The target is a DUF6916 domain-containing protein from Pseudomonadaceae.

Target sequence: MNDVPSQADLQQALGQTWRLSWEGHPGVDVQLVEVSQGKAMNPRHQCYDAIFRQPAGVDLPQFSYTLHSPGEASWWVMLTPIGPDDDGARLLQAVFHTRTSAPRT

Starting binder sequence: PLKVEVIDEGNSVILIIAYKGKFLIVKVDKESLEVTIETPEEILKYRAKSLDEVMSYVMVFIKFVFKEIGEGSKEWDEILKGHSEFYDLLQ

The predicted pose of the binder on its target:
């Protein structure tokens, strides 16, 4: 059972509009603009990250949000501001460090 | 010089990473999963739902605070070992 989106879930929705919500608020739309693979702490884990672009004028703080995929799945995820891109849009980063299901060689 | 230290206080585990004047200090209560994450710029306190959430959050802060460290470097490997030891003591 995965409490986070898989790397495949993210890659399949790259470029698409996702939504962030939190208790008491309908939330905001964000665009998934990057999915990257990182290095995990050991061979039994995997690390990948996703970068979301916020709409103009939106600058959400670091917080744990409900992340809604374009499909209907949602997850509880911490997002952290990582500064603006070259166009001034505010970016949020999520990092997923979870057990891998792939067999080791 | 990079410092990576993991301290087991019994009911809590602390991860300390310091490099070139920047630092990350993470303390997690083993039973409650109350988490304190401290950098030079902020302190975050919250209660996590799971250890995987904690490990993901810590990796977010590591990548942000220490972005000048290349992920293929000896320094990064040492950070990952500390991250793994921190995990092992919490599970």
């Amino acid at each position: 059972m995965n409490d986070v989106p898989s790397q495949a879930d993210l890659q399949q929705a790259l470029g698409q509009t996702w939504r962030l919500s939190w208790e008491g608020h309908p939330g905001v739309d964000v665009q998934l603009v990057e999915v990257s693979q990182g290095k995990a702490m050991n061979p039994r884990h995997q690390c990948y990250d996703a970068i979301f672009r916020q709409p103009a004028g939106v600058d959400l703080p670091q917080f744990s949000y409900t992340l809604h995929s374009p499909g209907e799945a949602s997850w509880w995820v911490m997002l952290t501001p990582i500064g603006p891109d070259d166009d001034g849009a505010r970016l949020l980063q999520a990092v997923f460090h979870t057990r891998t299901s792939a067999p080791r060689t | 010089p990079l410092k990576v230290e993991v301290i087991d206080e019994g009911n809590s585990v602390i991860l300390i990473i310091a490099y070139k004047g920047k630092f990350l200090i993470v303390k997690v209560d083993k039973e409650s999963l109350e988490v304190t994450i401290e950098t030079p710029e902020e302190i975050l306190k919250y209660r996590a739902k799971s250890l995987d959430e904690v490990m993901s959050y810590v990796m977010v802060f590591i990548k942000f605070v220490f972005k000048e460290i290349g992920e293929g470097s000896k320094e990064w490997d040492e950070i990952l070992k500390g991250h793994s030891e921190f995990y092992d003591l919490l599970q």

Every structure and binding effect described here is a computed prediction, not a measurement.

Would phenylalanine in place of Tyr57, in the binder's first helix, be a step backward? No, the prediction is more like standing still. The mutation removes only a hydroxyl, and with or without it the binder has no reliable modelled position on the target, so there are no contacts to compare. The starting design is kept.

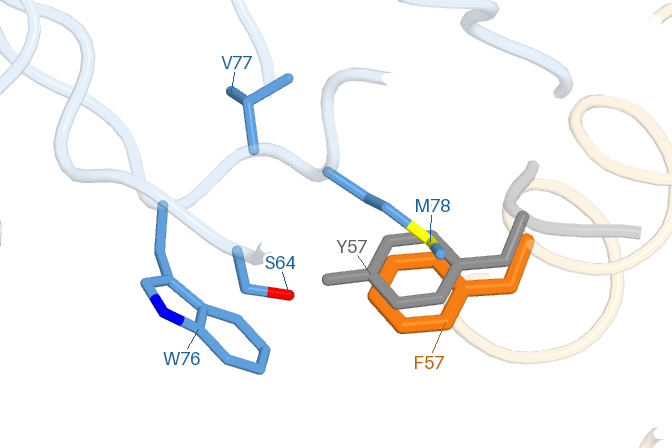
Phenylalanine in place of Tyr57 near the target's Ser64, Trp76 and Met78, with the old side chain gray, the new one orange and target residues blue. Here and below, any dashes link polar atoms that lie close in one sampled model; the text goes by what most predictions agree on, which may be fewer bonds.

What's the binding verdict on glutamine in place of Val60, in the same helix? Favorable: stronger predicted binding. The binder now settles into a definite position. Gln60 hydrogen-bonds to the target's backbone at Met78, Gln93 and Val95, bonds to Thr80, and rests against Met78, Ala94 and Val95. Its amide can both donate and accept hydrogen bonds, which valine's side chain cannot, and this probably anchors the helix to the target's strands. This becomes the best design so far.

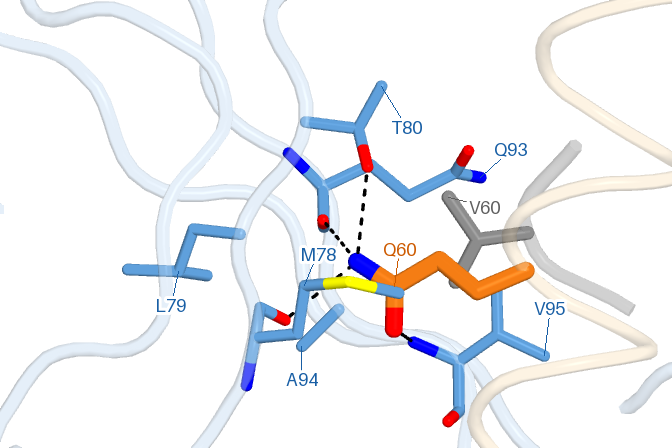
Glutamine in place of Val60, with the target's Met78, Thr80, Gln93, Ala94 and Val95.

Does isoleucine in place of Leu80, in the binder's second helix, reduce affinity for the target? Yes, it is predicted to. Leucine lies against the target's Lys39 and Met41, while isoleucine reaches only Met41. Elsewhere, the binder's Met59 loses the target's His97, and its Phe64 gains the target's Pro81. Isoleucine branches closer to the backbone, a shape that seems to fit this target loop less well. Leu80 stays.

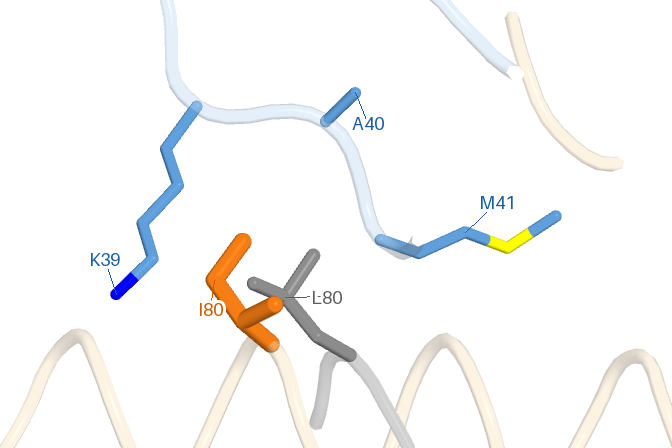
Isoleucine in place of Leu80, beside the target's Lys39, Ala40 and Met41.

What's the verdict on phenylalanine in place of Met55 together with alanine in place of Ser56, both in the first helix? Unfavorable, with much weaker predicted binding. Met55 had packed against the target's Met41, while Ser56 had touched Phe96 and hydrogen-bonded to the backbone of His97. With both mutations, the binder no longer has a dependable placement. The rigid ring may crowd the interface, or the missing hydroxyl may matter, but this step cannot separate the two. Neither is kept.

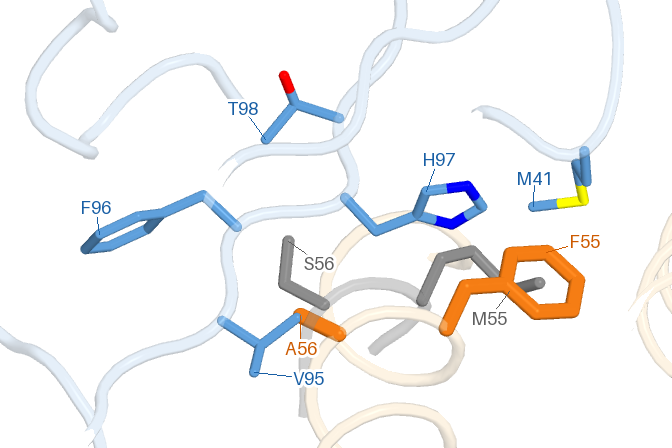
Phenylalanine in place of Met55 and alanine in place of Ser56, near the target's Met41, Phe96 and His97.

Would aspartate in place of Glu42, on a binder strand, be a step backward? No, predicted binding hardly moves. Glutamate only grazes the target's Gln62, and the shorter aspartate keeps the charge but makes no lasting contact. There was apparently little to lose, and Glu42 stays.

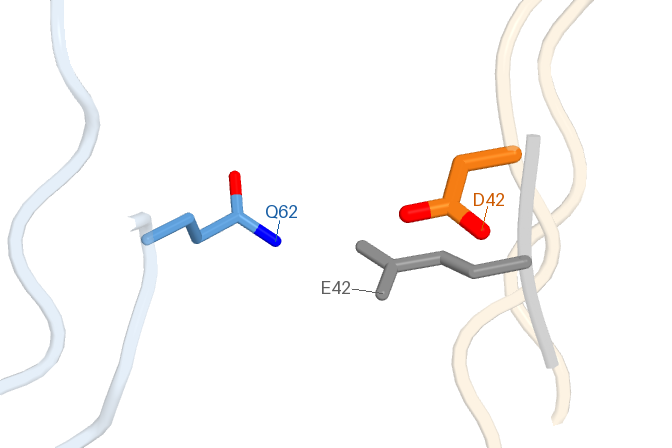
Aspartate in place of Glu42, near the target's Gln62.

What's the binding verdict on tyrosine in place of that same Glu42? Indifferent: no real change is predicted. The ring just brushes the target's Gln62, as glutamate does. With a short acid and a large aromatic faring alike, this position seems to contribute little at this stage. The best design so far is unchanged.

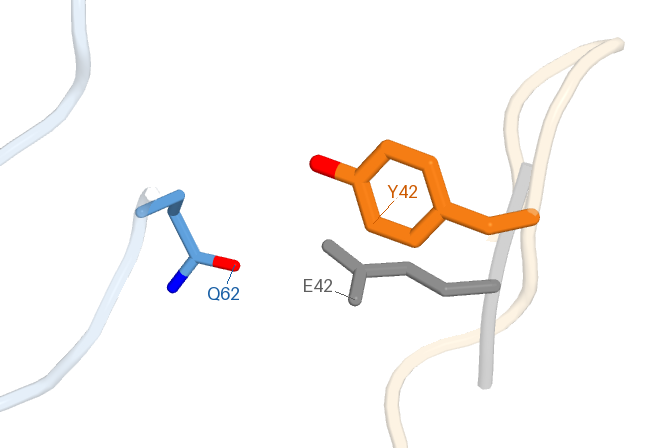
Tyrosine in place of Glu42, near the target's Gln62.

Does methionine in place of His83, in the second helix, reduce the binder's affinity? No, it raises predicted affinity greatly. Both side chains pack against the target's Met41 and His97, so the difference probably lies in the fit: flexible, nonpolar methionine can mold to these neighbors without burying polar ring nitrogens. Elsewhere, the binder's Met59 gains the target's Cys47, and its Ser84 bonds to the target's Asn42. The binder's Glu71 also no longer sits near the like charge of the target's Asp49. Met83 is carried forward.

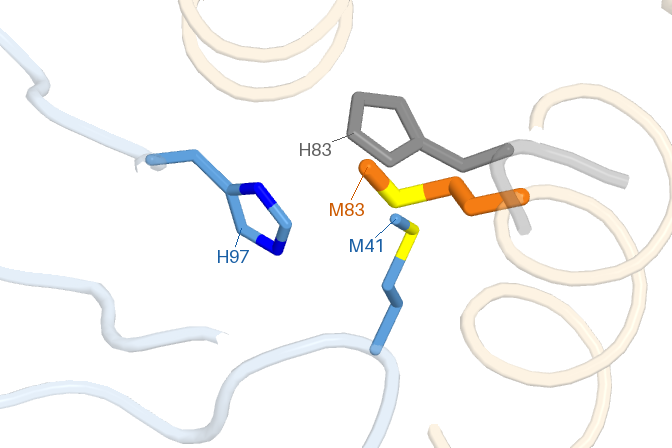
Methionine in place of His83, against the target's Met41 and His97.

What's the verdict on phenylalanine in place of the binder's Trp76 plus glutamate in place of Ser84, both in the second helix? Favorable: modelled binding improves. Tryptophan scarcely meets the target's Lys39, whereas the smaller ring packs against it. Glu84 keeps serine's hydrogen bond to the target's Asn42 and leans on that residue instead of Met41. Hydrogen bonds also appear from the binder's Glu42 to the target's Gln62 and from its Glu71 to the backbone of Lys39, and its Ser56 packs on the target's Phe96. Neither mutation can be credited alone, and both join the best design so far.

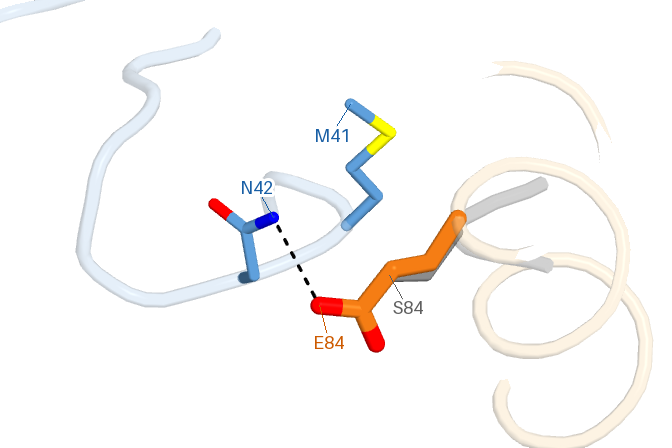
Glutamate in place of Ser84, beside the target's Met41 and Asn42.

Would threonine in place of Tyr57 be a step backward for this binder? Yes, predicted binding worsens. Tyrosine here packs against the target's Met78 and hydrogen-bonds to Ser64, and threonine keeps only the packing. Its shorter reach or poorer fit in a helix may be responsible. The earlier phenylalanine made little difference, but that binder had no settled position, so the hydroxyl's own worth remains uncertain. Tyr57 stays.

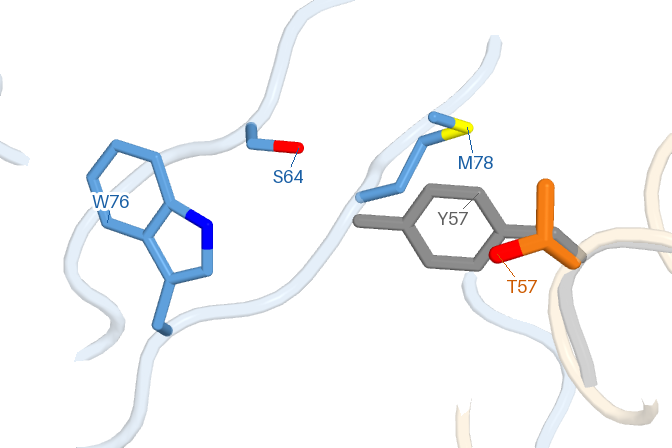
Threonine in place of Tyr57, near the target's Ser64, Trp76 and Met78.

What's the binding verdict on isoleucine in place of Met55 with glutamate in place of Gln91, at the binder's tail? Unfavorable: weaker computed binding. Ile55 keeps the target's Met41 and adds His97, and Glu91 forms a salt bridge with Arg99 where glutamine had no stable partner. The binder's Gln60 and Phe64 also gain packing on the target's Thr80 and Pro81, respectively. However, the binder's Glu42 loses its bond to Gln62, and its Asp52 and Ser56 lose their packing on Thr98 and Phe96. The losses may outweigh the gains, though it is unclear which mutation is responsible. Both are dropped.

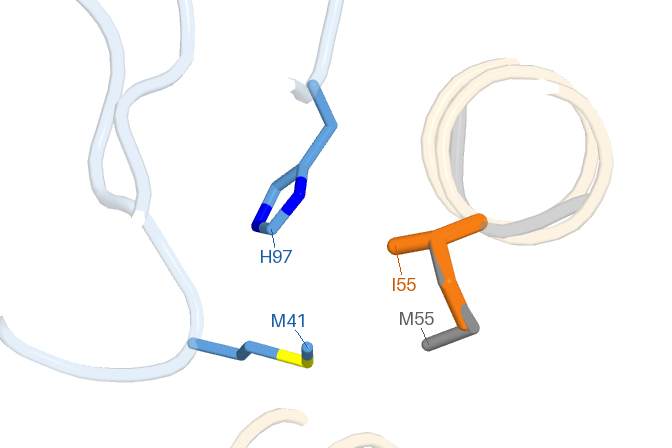
Isoleucine in place of Met55, beside the target's Met41 and His97.

Does methionine in place of Leu80 reduce the binder's affinity? Yes, the predicted affinity falls. Leucine now covers the target's Lys39, Ala40 and Met41, and methionine holds only Met41. The binder's Glu71 gains packing on Lys39 and sheds an unfavorable approach to the target's Asp49, evidently without making up the difference. As with isoleucine, being nonpolar seems insufficient without leucine's shape. Leu80 is retained.

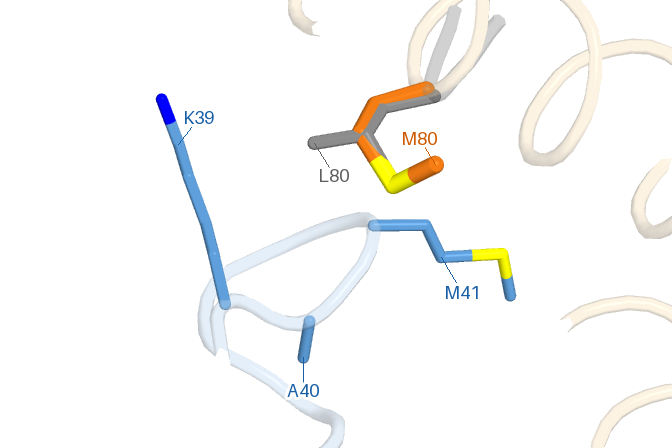
Methionine in place of Leu80, beside the target's Lys39, Ala40 and Met41.

What's the verdict on glutamine in place of Phe61, in the first helix? Favorable, with better predicted binding. The ring had rested against the target's Gln62 and Met78. Glutamine gives up that packing and hydrogen-bonds to Gln62, suggesting that this polar target side chain is better served by a bonding partner than by a hydrophobic cover. Gln61 enters the best design so far.

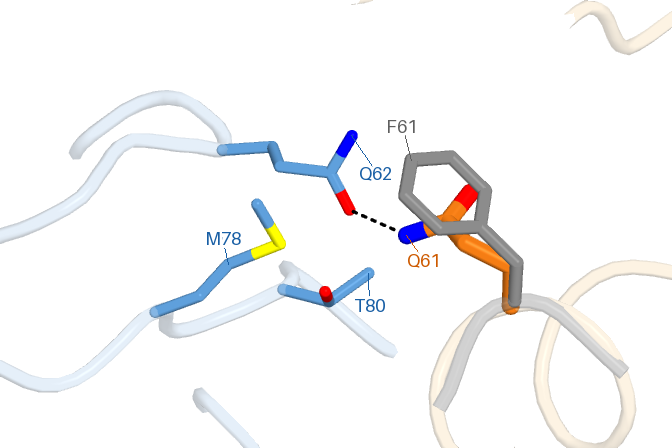
Glutamine in place of Phe61, near the target's Gln62, Met78 and Thr80.

Would phenylalanine in place of Ser56 be a step backward? Yes, predicted binding worsens sharply. The ring touches the target's Met1, Val4, Phe96, His97 and Thr98, but serine's hydrogen bond to the His97 backbone is gone. The binder's Asp52 loses both Thr98 and its bond to the Arg99 backbone, and its Met59 loses Val95. New contacts from the binder's Lys63 to Val95 and Tyr87 to Arg99 do not compensate. A small hydroxyl-bearing residue probably lets the helix sit snugly on this target strand, which would also fit the earlier step involving alanine. Ser56 stays.

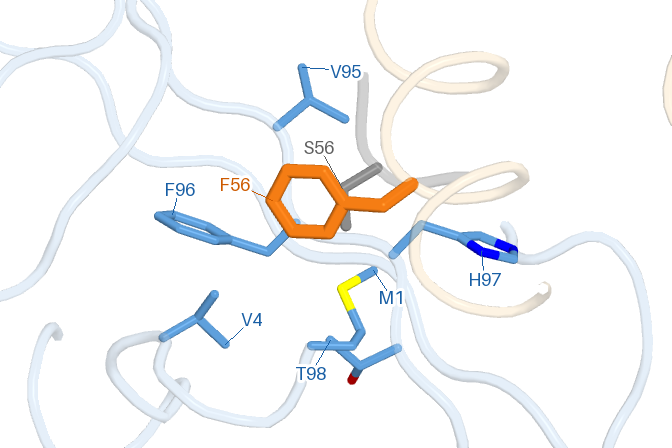
Phenylalanine in place of Ser56, among the target's Met1, Val4, Phe96, His97 and Thr98.

What's the binding verdict on leucine in place of Ser50, in the loop before the first helix? Unfavorable: far weaker predicted binding. Serine only skims the target's Asp3, while leucine packs against Asn2. The binder's Gln60 also gains packing on the target's Thr80, and its Tyr87 bonds to Arg99, so the contacts do not explain the drop. Serine often caps the start of a helix, and losing such a cap could unsettle the binder itself. Ser50 is kept.

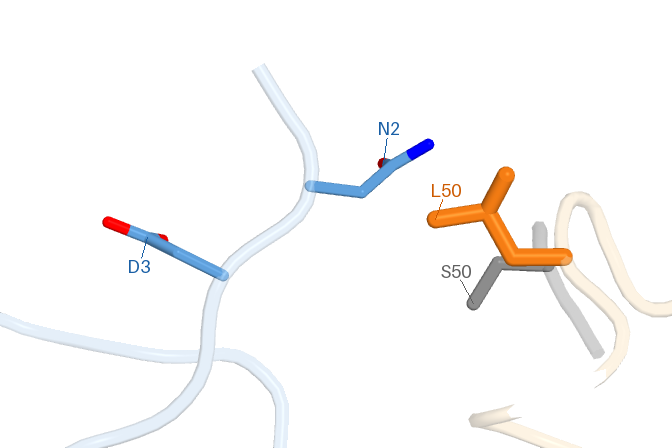
Leucine in place of Ser50, near the target's Asn2 and Asp3.

Does tyrosine in place of Phe64, in the first helix, combined with proline in place of Glu71, in the following loop, reduce affinity? Yes, according to the prediction. Tyr64 keeps the target's Thr80 and adds Pro81, and the binder's Gln60 also packs on Thr80. Proline, however, loses glutamate's hydrogen bond to the backbone of the target's Lys39 and makes only glancing contact, while the binder's Phe76 comes off Lys39 too. A looser hold on that target loop is a plausible cause, though neither mutation is tested alone. Both are set aside.

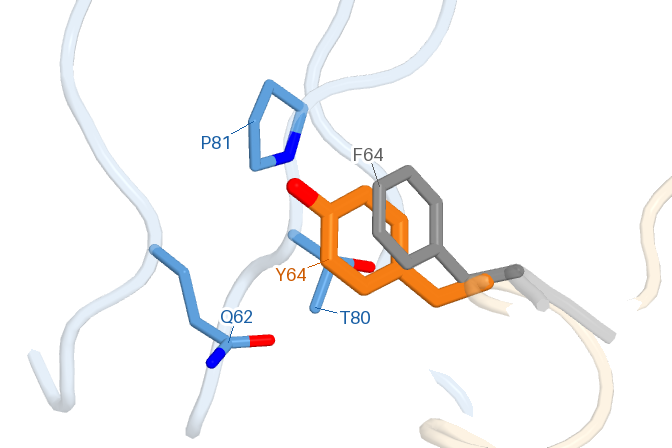
Tyrosine in place of Phe64, near the target's Gln62, Thr80 and Pro81.

What's the verdict on arginine in place of Glu71 along with serine in place of Asp77, in the second helix? Unfavorable, with a large predicted loss of binding. Glu71 had bonded to the backbone of the target's Lys39, and Asp77 had formed a salt bridge with its side chain. Arginine merely brushes Gln37 and Lys39, and serine has no persistent contact. The binder's Gln60 also trades its hydrogen bond to the target's Thr80 for packing. Removing both acids and adding a positive charge near a lysine probably hurts, although each mutation's share is unknown. Neither is carried forward.

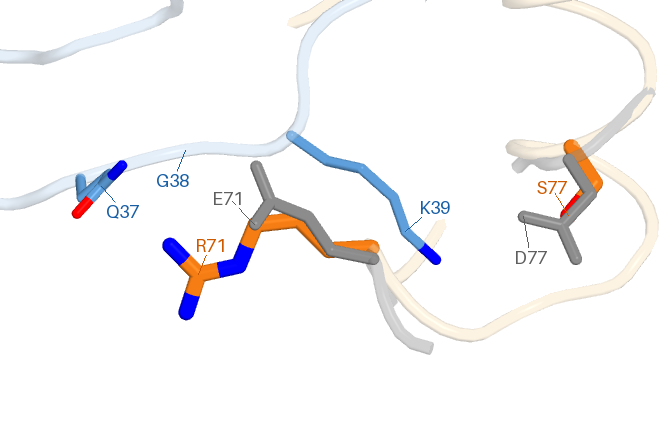
Arginine in place of Glu71 and serine in place of Asp77, near the target's Gln37, Gly38 and Lys39.

The best design overall carries Gln60, Gln61, Phe76, Met83 and Glu84. It is predicted to bind far better than the starting design, with a confidently modelled interface.

Final binder sequence: PLKVEVIDEGNSVILIIAYKGKFLIVKVDKESLEVTIETPEEILKYRAKSLDEVMSYVMQQIKFVFKEIGEGSKEFDEILKGMEEFYDLLQ

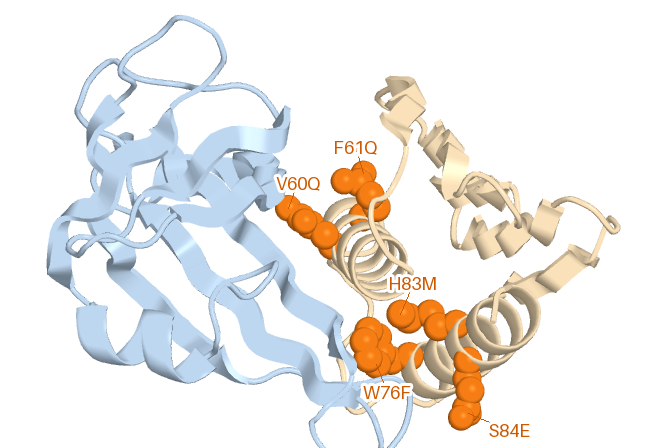
The whole final complex, with the target pale blue, the binder pale orange and the side chains that differ from the start as orange spheres.

So what does this target want from a binder? Along its strands, the predictions favor a helix with well-placed polar side chains. Glutamine at binder position 60 bonds to the target's Thr80 and the backbone of Met78 and Gln93, serine at 56 bonds to the His97 backbone, and glutamine at 61 pairs with Gln62. Around them, the binder's Tyr57, Met59 and Phe64 pack on the target's Met78, Val95 and Thr80, respectively, while its Asp52 bonds to the Arg99 backbone and its Lys63 forms a salt bridge with Asp49.

At the target's loop from Lys39 to Asn42, the predictions favor closely fitted nonpolar side chains bordered by acids. Leucine at binder position 80 and methionines at 55 and 83 gather around Met41. The binder's Glu71, Phe76 and Asp77 hold Lys39, and its Glu84 meets Asn42, although the evidence for these and for Met55 comes from paired mutations.

The predictions argue against bulk at binder position 56, leucine at 50, threonine at 57, isoleucine or methionine at 80, and stripping away the acids that face the target's Lys39. They also warn against chasing extra contacts, since several designs gain new ones and are still predicted to bind less well.